# Designing a minibinder against a bacterial DUF488 domain-containing protein

Target, a bacterial DUF488 domain-containing protein: MPVALKRAYDKPSLSDGQRVLVDRLWPRGISKDKARIDQWLKNLAPSDTLRKWFHANGNWNVFKKRYFKELSTGEASADLETLYHLLSEHPKVTLVYSSKNTEQNNAVALKELLEGMKKPPTSSGPAKAAAASGRVAKRRPVS

Starting binder: SFARALRRIAFIYHIFARAMPGIARHPRLRREFRRFRRARARARSERGLRRAHRAGQRFLDVLLELMD

Backbone model:
């Protein structure tokens, strides 16, 4: 399933579709109105211990293995399930992240994990997708 | 609830089966997932759901061991 990536500091676009923040902390200096984040799944962020370990050691393959282990349990796995279902409810999902390392970060690892999956097995019929789309439409406060 | 926990266990297997095929194809992991799936499908009571949940925990333990 294709998943897009964009840094929080890059300009949002309507072509981003559902914008999902996957960091533990809100991006510094960006108001909620300007960021246009549709979902904040903060439990998808790597633990602080793992983040610091990667900064000190730089081994991307080991980081991914440890990060996937974190994603397999606890509240991280609950947020991962939520993200998986968002991919079935929306034609486009963009993971938003703050890291300056655009090639080796948690959003890249999530993209790899999710793009290795088959389409969602719960195949939401148009009725379930319509309900989710209704919630998405209400996230546009024109009034 | 046991129903939500059981669904998440099944989801974890499916997501990692594609992303980490070496681990997902490991015979021990596949066997534990099949045991979990059968226990879940047969559960008709709270006791049955607890049995399925224990089988799911054994599956997760094997998964985490193989990821080390």
């Amino acid at each position: 399933m294709p998943v897009a990536l964009k840094r929080a500091y890059d300009k949002p676009s309507l072509s981003d579709g559902q914008r999902v923040l996957v960091d533990r902390l809100w991006p510094r200096g960006i108001s909620k109105d300007k960021a246009r984040i549709d979902q904040w799944l903060k439990n998808l962020a790597p633990s602080d211990t793992l983040r610091k370990w990667f900064h000190a050691n730089g081994n991307w393959n080991v980081f991914k293995k440890r990060y996937f282990k974190e994603l397999s349990t606890g509240e991280a796995s609950a947020d991962l399930e939520t993200l998986y279902h968002l991919l079935s409810e929306h034609p486009k999902v963009t993971l938003v992240y703050s890291s300056k390392n655009t090639e080796q970060n948690n959003a890249v690892a999530l993209k790899e994990l999710l793009e290795g999956m088959k389409k969602p097995p719960t195949s939401s019929g148009p009725a379930k997708a319509a309900a989710a789309s209704g919630r998405v439409a209400k996230r546009r406060p024109v009034s | 609830s046991f129903a939500r926990a059981l669904r998440r266990i099944a989801f974890i297997y499916h997501i990692f089966a594609r992303a980490m095929p070496g681990i997902a194809r490991h015979p021990r992991l596949r066997r534990e997932f099949r045991r979990f799936r059968r226990a879940r499908a047969r559960a008709r009571s709270e006791r049955g759901l607890r049995r399925a949940h224990r089988a799911g925990q054994r599956f997760l333990d094997v998964l985490l061991e193989l990821m080390d």

All structures and outcomes here are computed predictions, and none comes from an experiment.

1. My guess from the modelling is that R18L in the binder weakens binding. In the starting design, our first reference, R18 on helix 1 lies against target G116 and M117 and hydrogen-bonds to the G116 backbone. Leucine's side chain cannot make that bond, which may explain the loss, although the variant has no reliable pose to inspect.

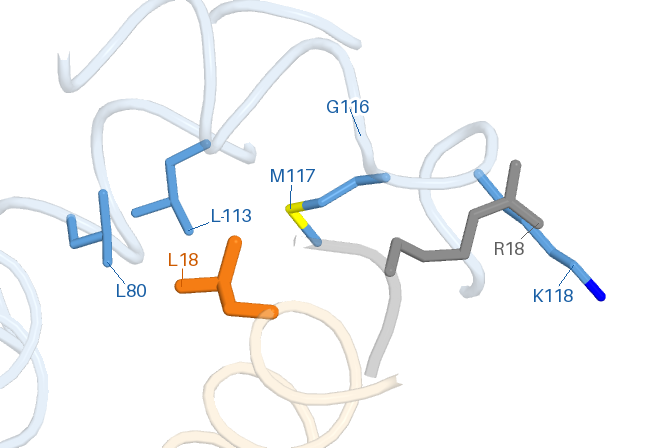
R18L overlaid on the reference pose near target G116 and M117, with the old side chain gray, the new one orange and target residues blue. In every panel, a dashed line is a polar contact in that particular model; the text follows the consensus of the predictions, so the two can differ.

2. The way I see it, A19F is a large loss for predicted binding. Binder A19, on helix 1, rests its methyl group against target L113. The variant cannot be placed with confidence, but I infer that this spot has too little room for a ring.

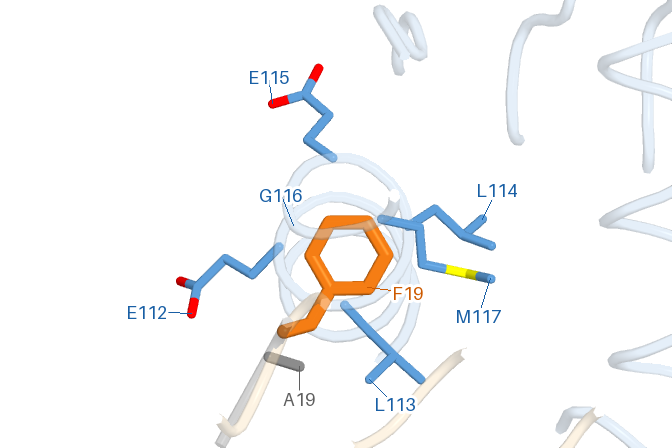
A19F overlaid on the reference pose near target E112, L113 and M117.

3. I15T in the binder is expected to lower affinity for the target. I15 reaches from helix 1 into a hydrophobic patch of target L80, L113 and M117. No dependable pose emerges with threonine, which probably covers less of the patch and brings a hydroxyl into oily surroundings.

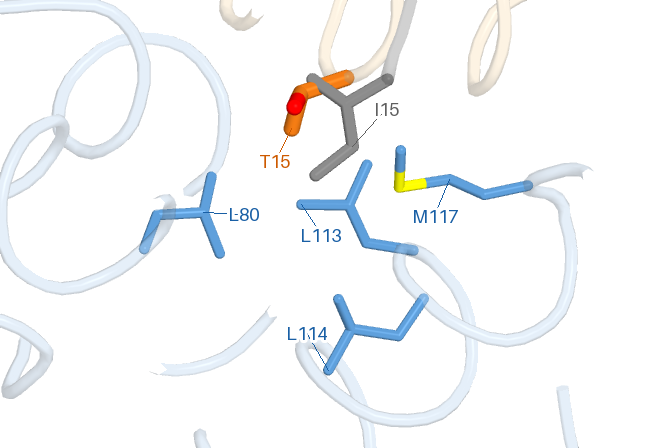
I15T overlaid on the reference pose near target L80, L113 and M117.

4. My guess is that R8F/F11M/D68E greatly weakens predicted binding. Binder R8 forms a salt bridge with target E81, binder F11 lies against target L80, E81 and Y84, and the binder's terminal D68 pairs with target K69. The swaps remove a charge, replace a flat ring with a flexible chain and lengthen an acid. The resulting pose is uncertain, and no single swap can be blamed.

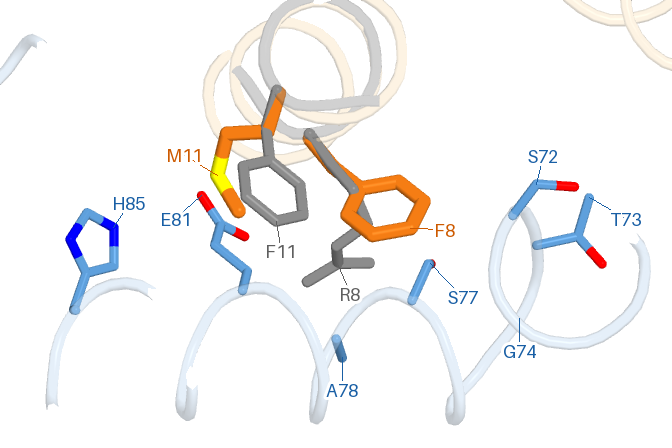
R8F/F11M overlaid on the reference pose near target S77, A78 and E81.

5. As I read the prediction, R8L/F11V is a large loss for binding. Leucine cannot pair with target E81, and valine offers far less surface than phenylalanine to target L80 and Y84. Either could matter, and there is no trustworthy pose to help separate them.

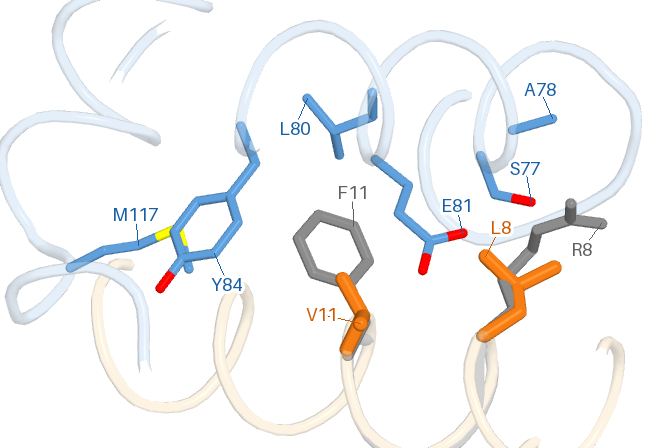
R8L/F11V overlaid on the reference pose near target L80, E81 and Y84.

6. R8Q in the binder is expected to lower affinity. Besides pairing with target E81, the arginine leans on target S77 and A78. Glutamine is polar but shorter and neutral. Its placement is uncertain, yet this lone swap suggests that charge or reach matters here in the starting pose.

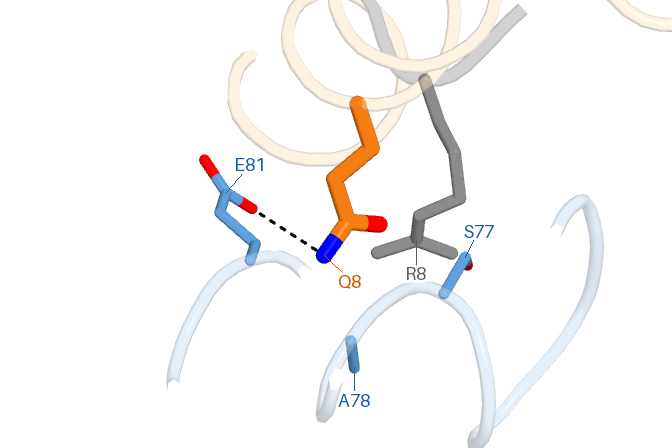
R8Q with target S77, A78 and E81.

7. My guess from the modelling is that R7W/R8K/I15V weakens binding. Binder R7 and R8 both form salt bridges with target E81. Tryptophan drops the charge, lysine keeps it on a shorter chain, and valine trims the side chain facing target L80, L113 and M117. Without a credible pose, the cause stays open.

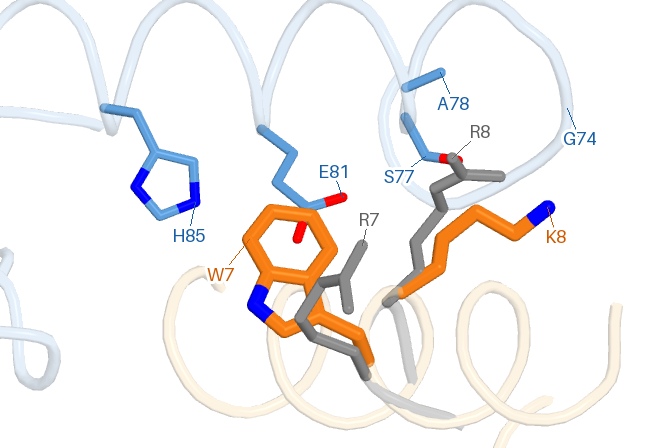
R7W/R8K overlaid on the reference pose near target S77, E81 and H85.

8. The way I see it, I15F is a large gain for predicted binding. The ring keeps isoleucine's contacts with target L80, L113 and M117 and also reaches Y84 and L114. The binder shifts, its R7 letting go of target E81 and its F16 leaving target F68. Filling the hydrophobic patch more fully seems to outweigh those losses, which fits the setback with small, polar threonine. This design becomes the reference.

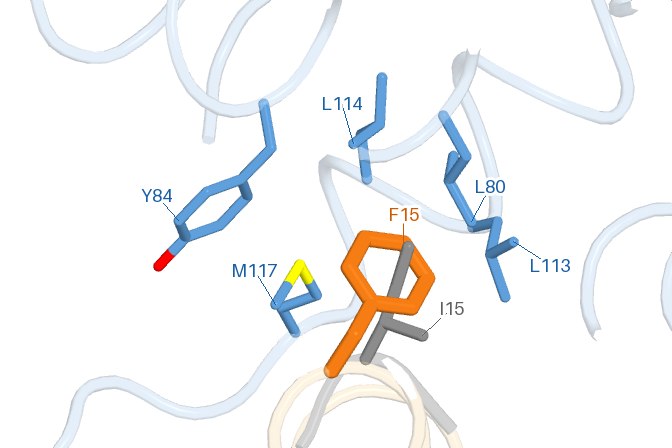
I15F with target L80, Y84, L113, L114 and M117.

9. L64Q/D68Y in the binder is expected to lower affinity sharply. On helix 4, position 64 keeps touching target K69 but loses T73. At position 68, a salt bridge to target K69 and a backbone hydrogen bond to target K65 give way to simple packing against K69. Elsewhere, binder R7 replaces R8 as the partner of target E81. The target's lysines plausibly favor an acid near their tips and a hydrophobic group along their stems, though neither swap is tested alone.

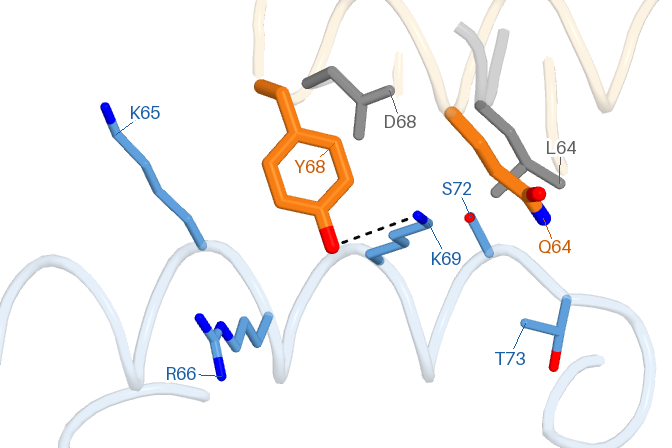
L64Q/D68Y with target K65, K69 and T73.

10. My guess is that F15L/A19R/M67Q greatly weakens predicted binding. The swaps take the ring out of the hydrophobic patch, put a long, charged chain beside target L113, and make binder position 67 polar where it meets target F68 and K69. Each could disturb nonpolar packing, but the variant yields no convincing pose.

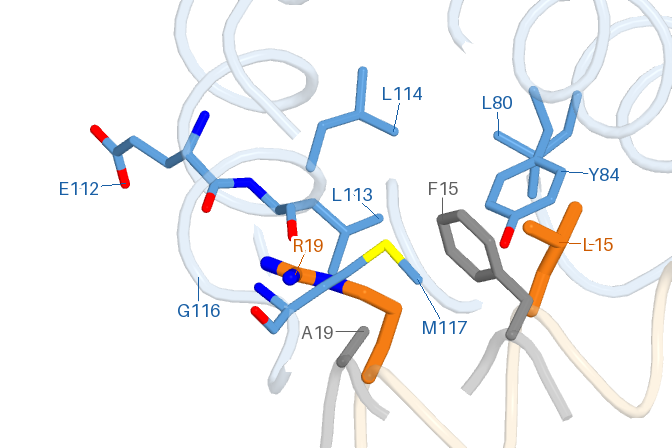
F15L/A19R overlaid on the reference pose near target Y84, L113 and M117.

11. As I read the prediction, F16Q/R18W/M67E is a large loss for binding. In the reference, binder F16 touches target L71, S72 and L80, while binder R18 hydrogen-bonds to target Y84 and the K118 backbone. The new contacts cannot be established. I suspect that polar groups at 16 and 67 suit their surroundings poorly, and that tryptophan cannot reproduce arginine's bonding.

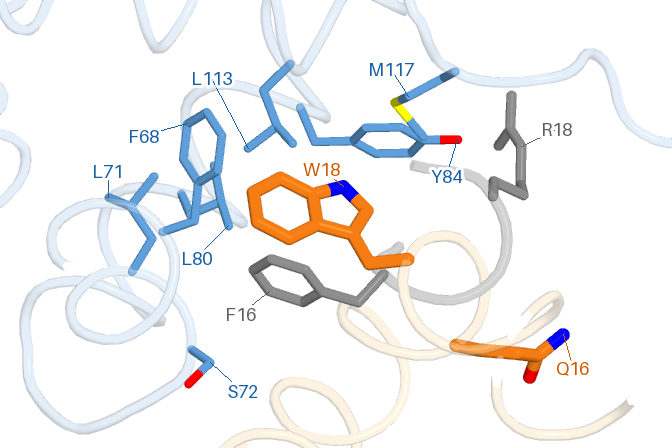
F16Q/R18W overlaid on the reference pose near target L71, S72, Y84 and M117.

12. F15L/A19L/M67D in the binder is expected to lower affinity substantially. Position 15 shrinks, position 19 grows against target L113, and a short acid replaces the methionine beside target F68. The pose is unresolved and the causes are entangled, but the result fits the earlier preference for a ring at 15 and a small residue at 19.

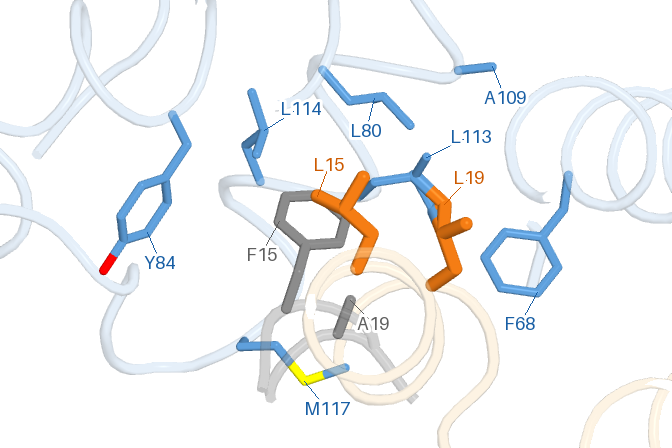
F15L/A19L with target L80, Y84, L113 and M117.

13. My guess from the modelling is that F11W/I12Y greatly weakens binding. Binder position 11 leaves target L80 and E81 for L114, M117 and P120, while keeping Y84. Position 12 moves from target S72 and S77 to L80, and binder F15 loses target Y84. Together, the bulkier rings appear to push helix 1 into a less favorable position.

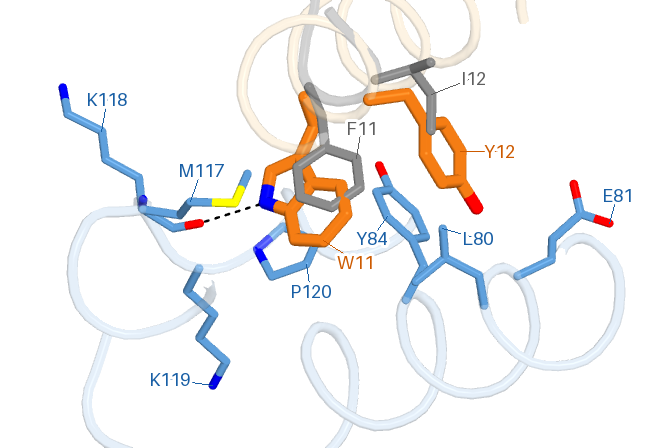
F11W/I12Y near target L80, Y84, M117 and P120, with the old binder overlaid on the new pose.

14. The way I see it, A5S/R25S is a gain for predicted binding. Neither binder position, on helices 1 and 2 respectively, holds a steady contact with the target before or after. The pose shifts, but the contacts do not explain the gain. Both swaps join I15F in the reference.

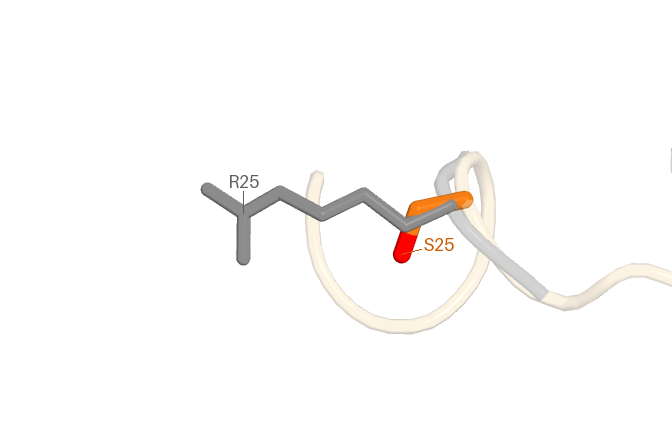
R25S with the old binder overlaid on the new pose and no target residue close enough to draw.

15. M67I in the binder is expected to lower affinity. Isoleucine touches target F68 and K69 just as methionine does. Elsewhere, binder F16 trades target L80 for L113, which binder M20 now also reaches. These contacts offer no clear cause, though a flexible, unbranched chain may fit this spot better.

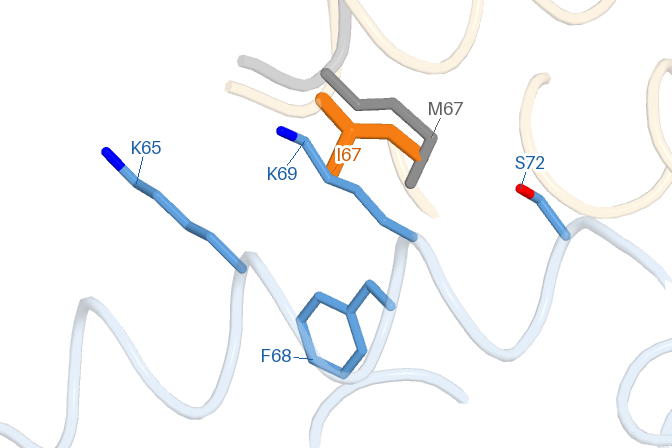
M67I with target K65, F68, K69 and S72.

16. My guess is that R30Q/R40L/S45D greatly weakens predicted binding. Of these binder residues, only R40 on helix 3 steadily touches the target, at S133. R30 shares that helix, and S45 sits in a loop. The swaps make the binder less positive, but with no reliable pose the loss remains unexplained.

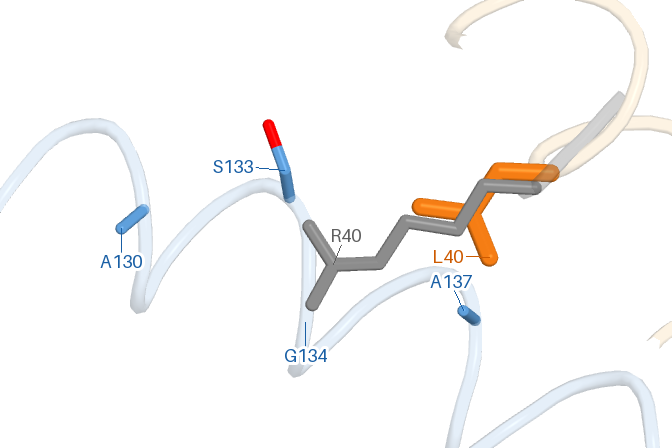
R40L overlaid on the reference pose near target A130, S133, G134 and A137.

17. The way I see it, L29G/R30Q/R40L is a gain for predicted binding. None of the new helix 3 residues steadily touches the target, but the pose shifts. Binder F16 exchanges target L80 for F68 and L113, binder A19 gains target M117, and binder R8 leaves target S77 and A78. Since trial 16 shares R30Q/R40L, the difference lies in adding L29G, omitting S45D, or both. All three swaps enter the reference.

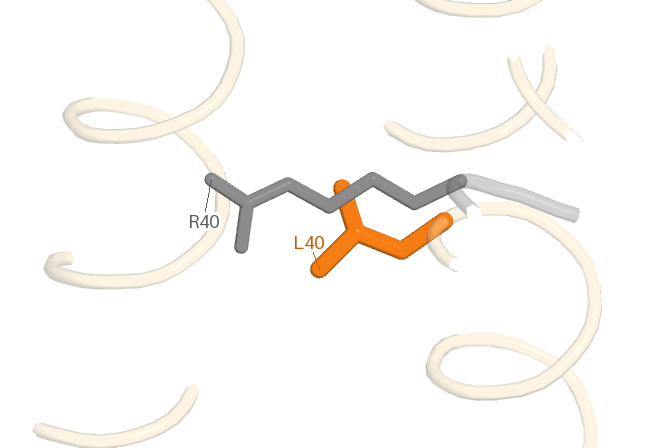
R40L with the old binder overlaid on the new pose and no target residue close enough to draw.

The best design overall carries A5S/I15F/R25S/L29G/R30Q/R40L. It is predicted to bind far better than the start, and its interface is modelled with confidence.

Final binder: SFARSLRRIAFIYHFFARAMPGIASHPRGQREFRRFRRALARARSERGLRRAHRAGQRFLDVLLELMD

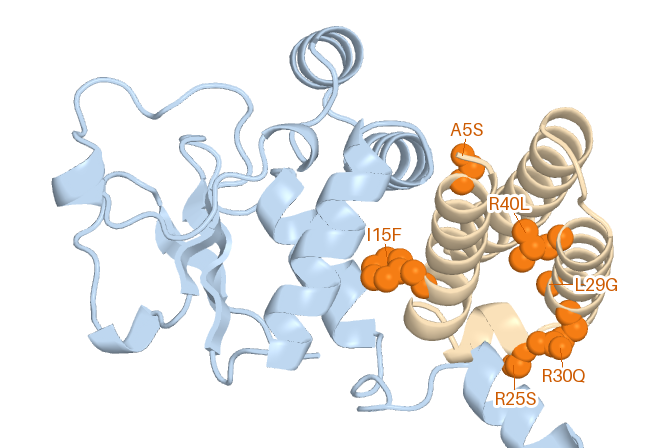
The final complex, with the target pale blue, the binder pale orange and side chains that differ from the start as orange spheres.

The predictions favor a hydrophobic face on binder helix 1, centered on phenylalanine at 15 against target L80, Y84, L113, L114 and M117. Around it, binder F11 covers target L80 and Y84, binder I12 meets target S72 and S77, and binder F16 and M20 lie against target F68. They also favor a small residue at 19 and an arginine at 18, which ends up hydrogen-bonding to the target backbone at K118 and K119.

At the binder's other end, the favored arrangement sets hydrophobic L64 and M67 against target K65 and F68. Acidic binder D61 and D68 pair with target K69 and K65 respectively, and binder Q57 hydrogen-bonds to target K69 and S72, although positions 57 and 61 are untested.

The single swaps argue against threonine at binder position 15, leucine at 18, a ring at 19 and isoleucine at 67. Glutamine at 8 is also disfavored in the starting pose, though R8 is absent from the final interface. Less directly, the combined swaps warn against enlarging 11 and 12 together or putting polar groups at 16, 64 and 67. Swaps outside the interface can also improve predicted binding, perhaps by changing how these side chains settle against the target.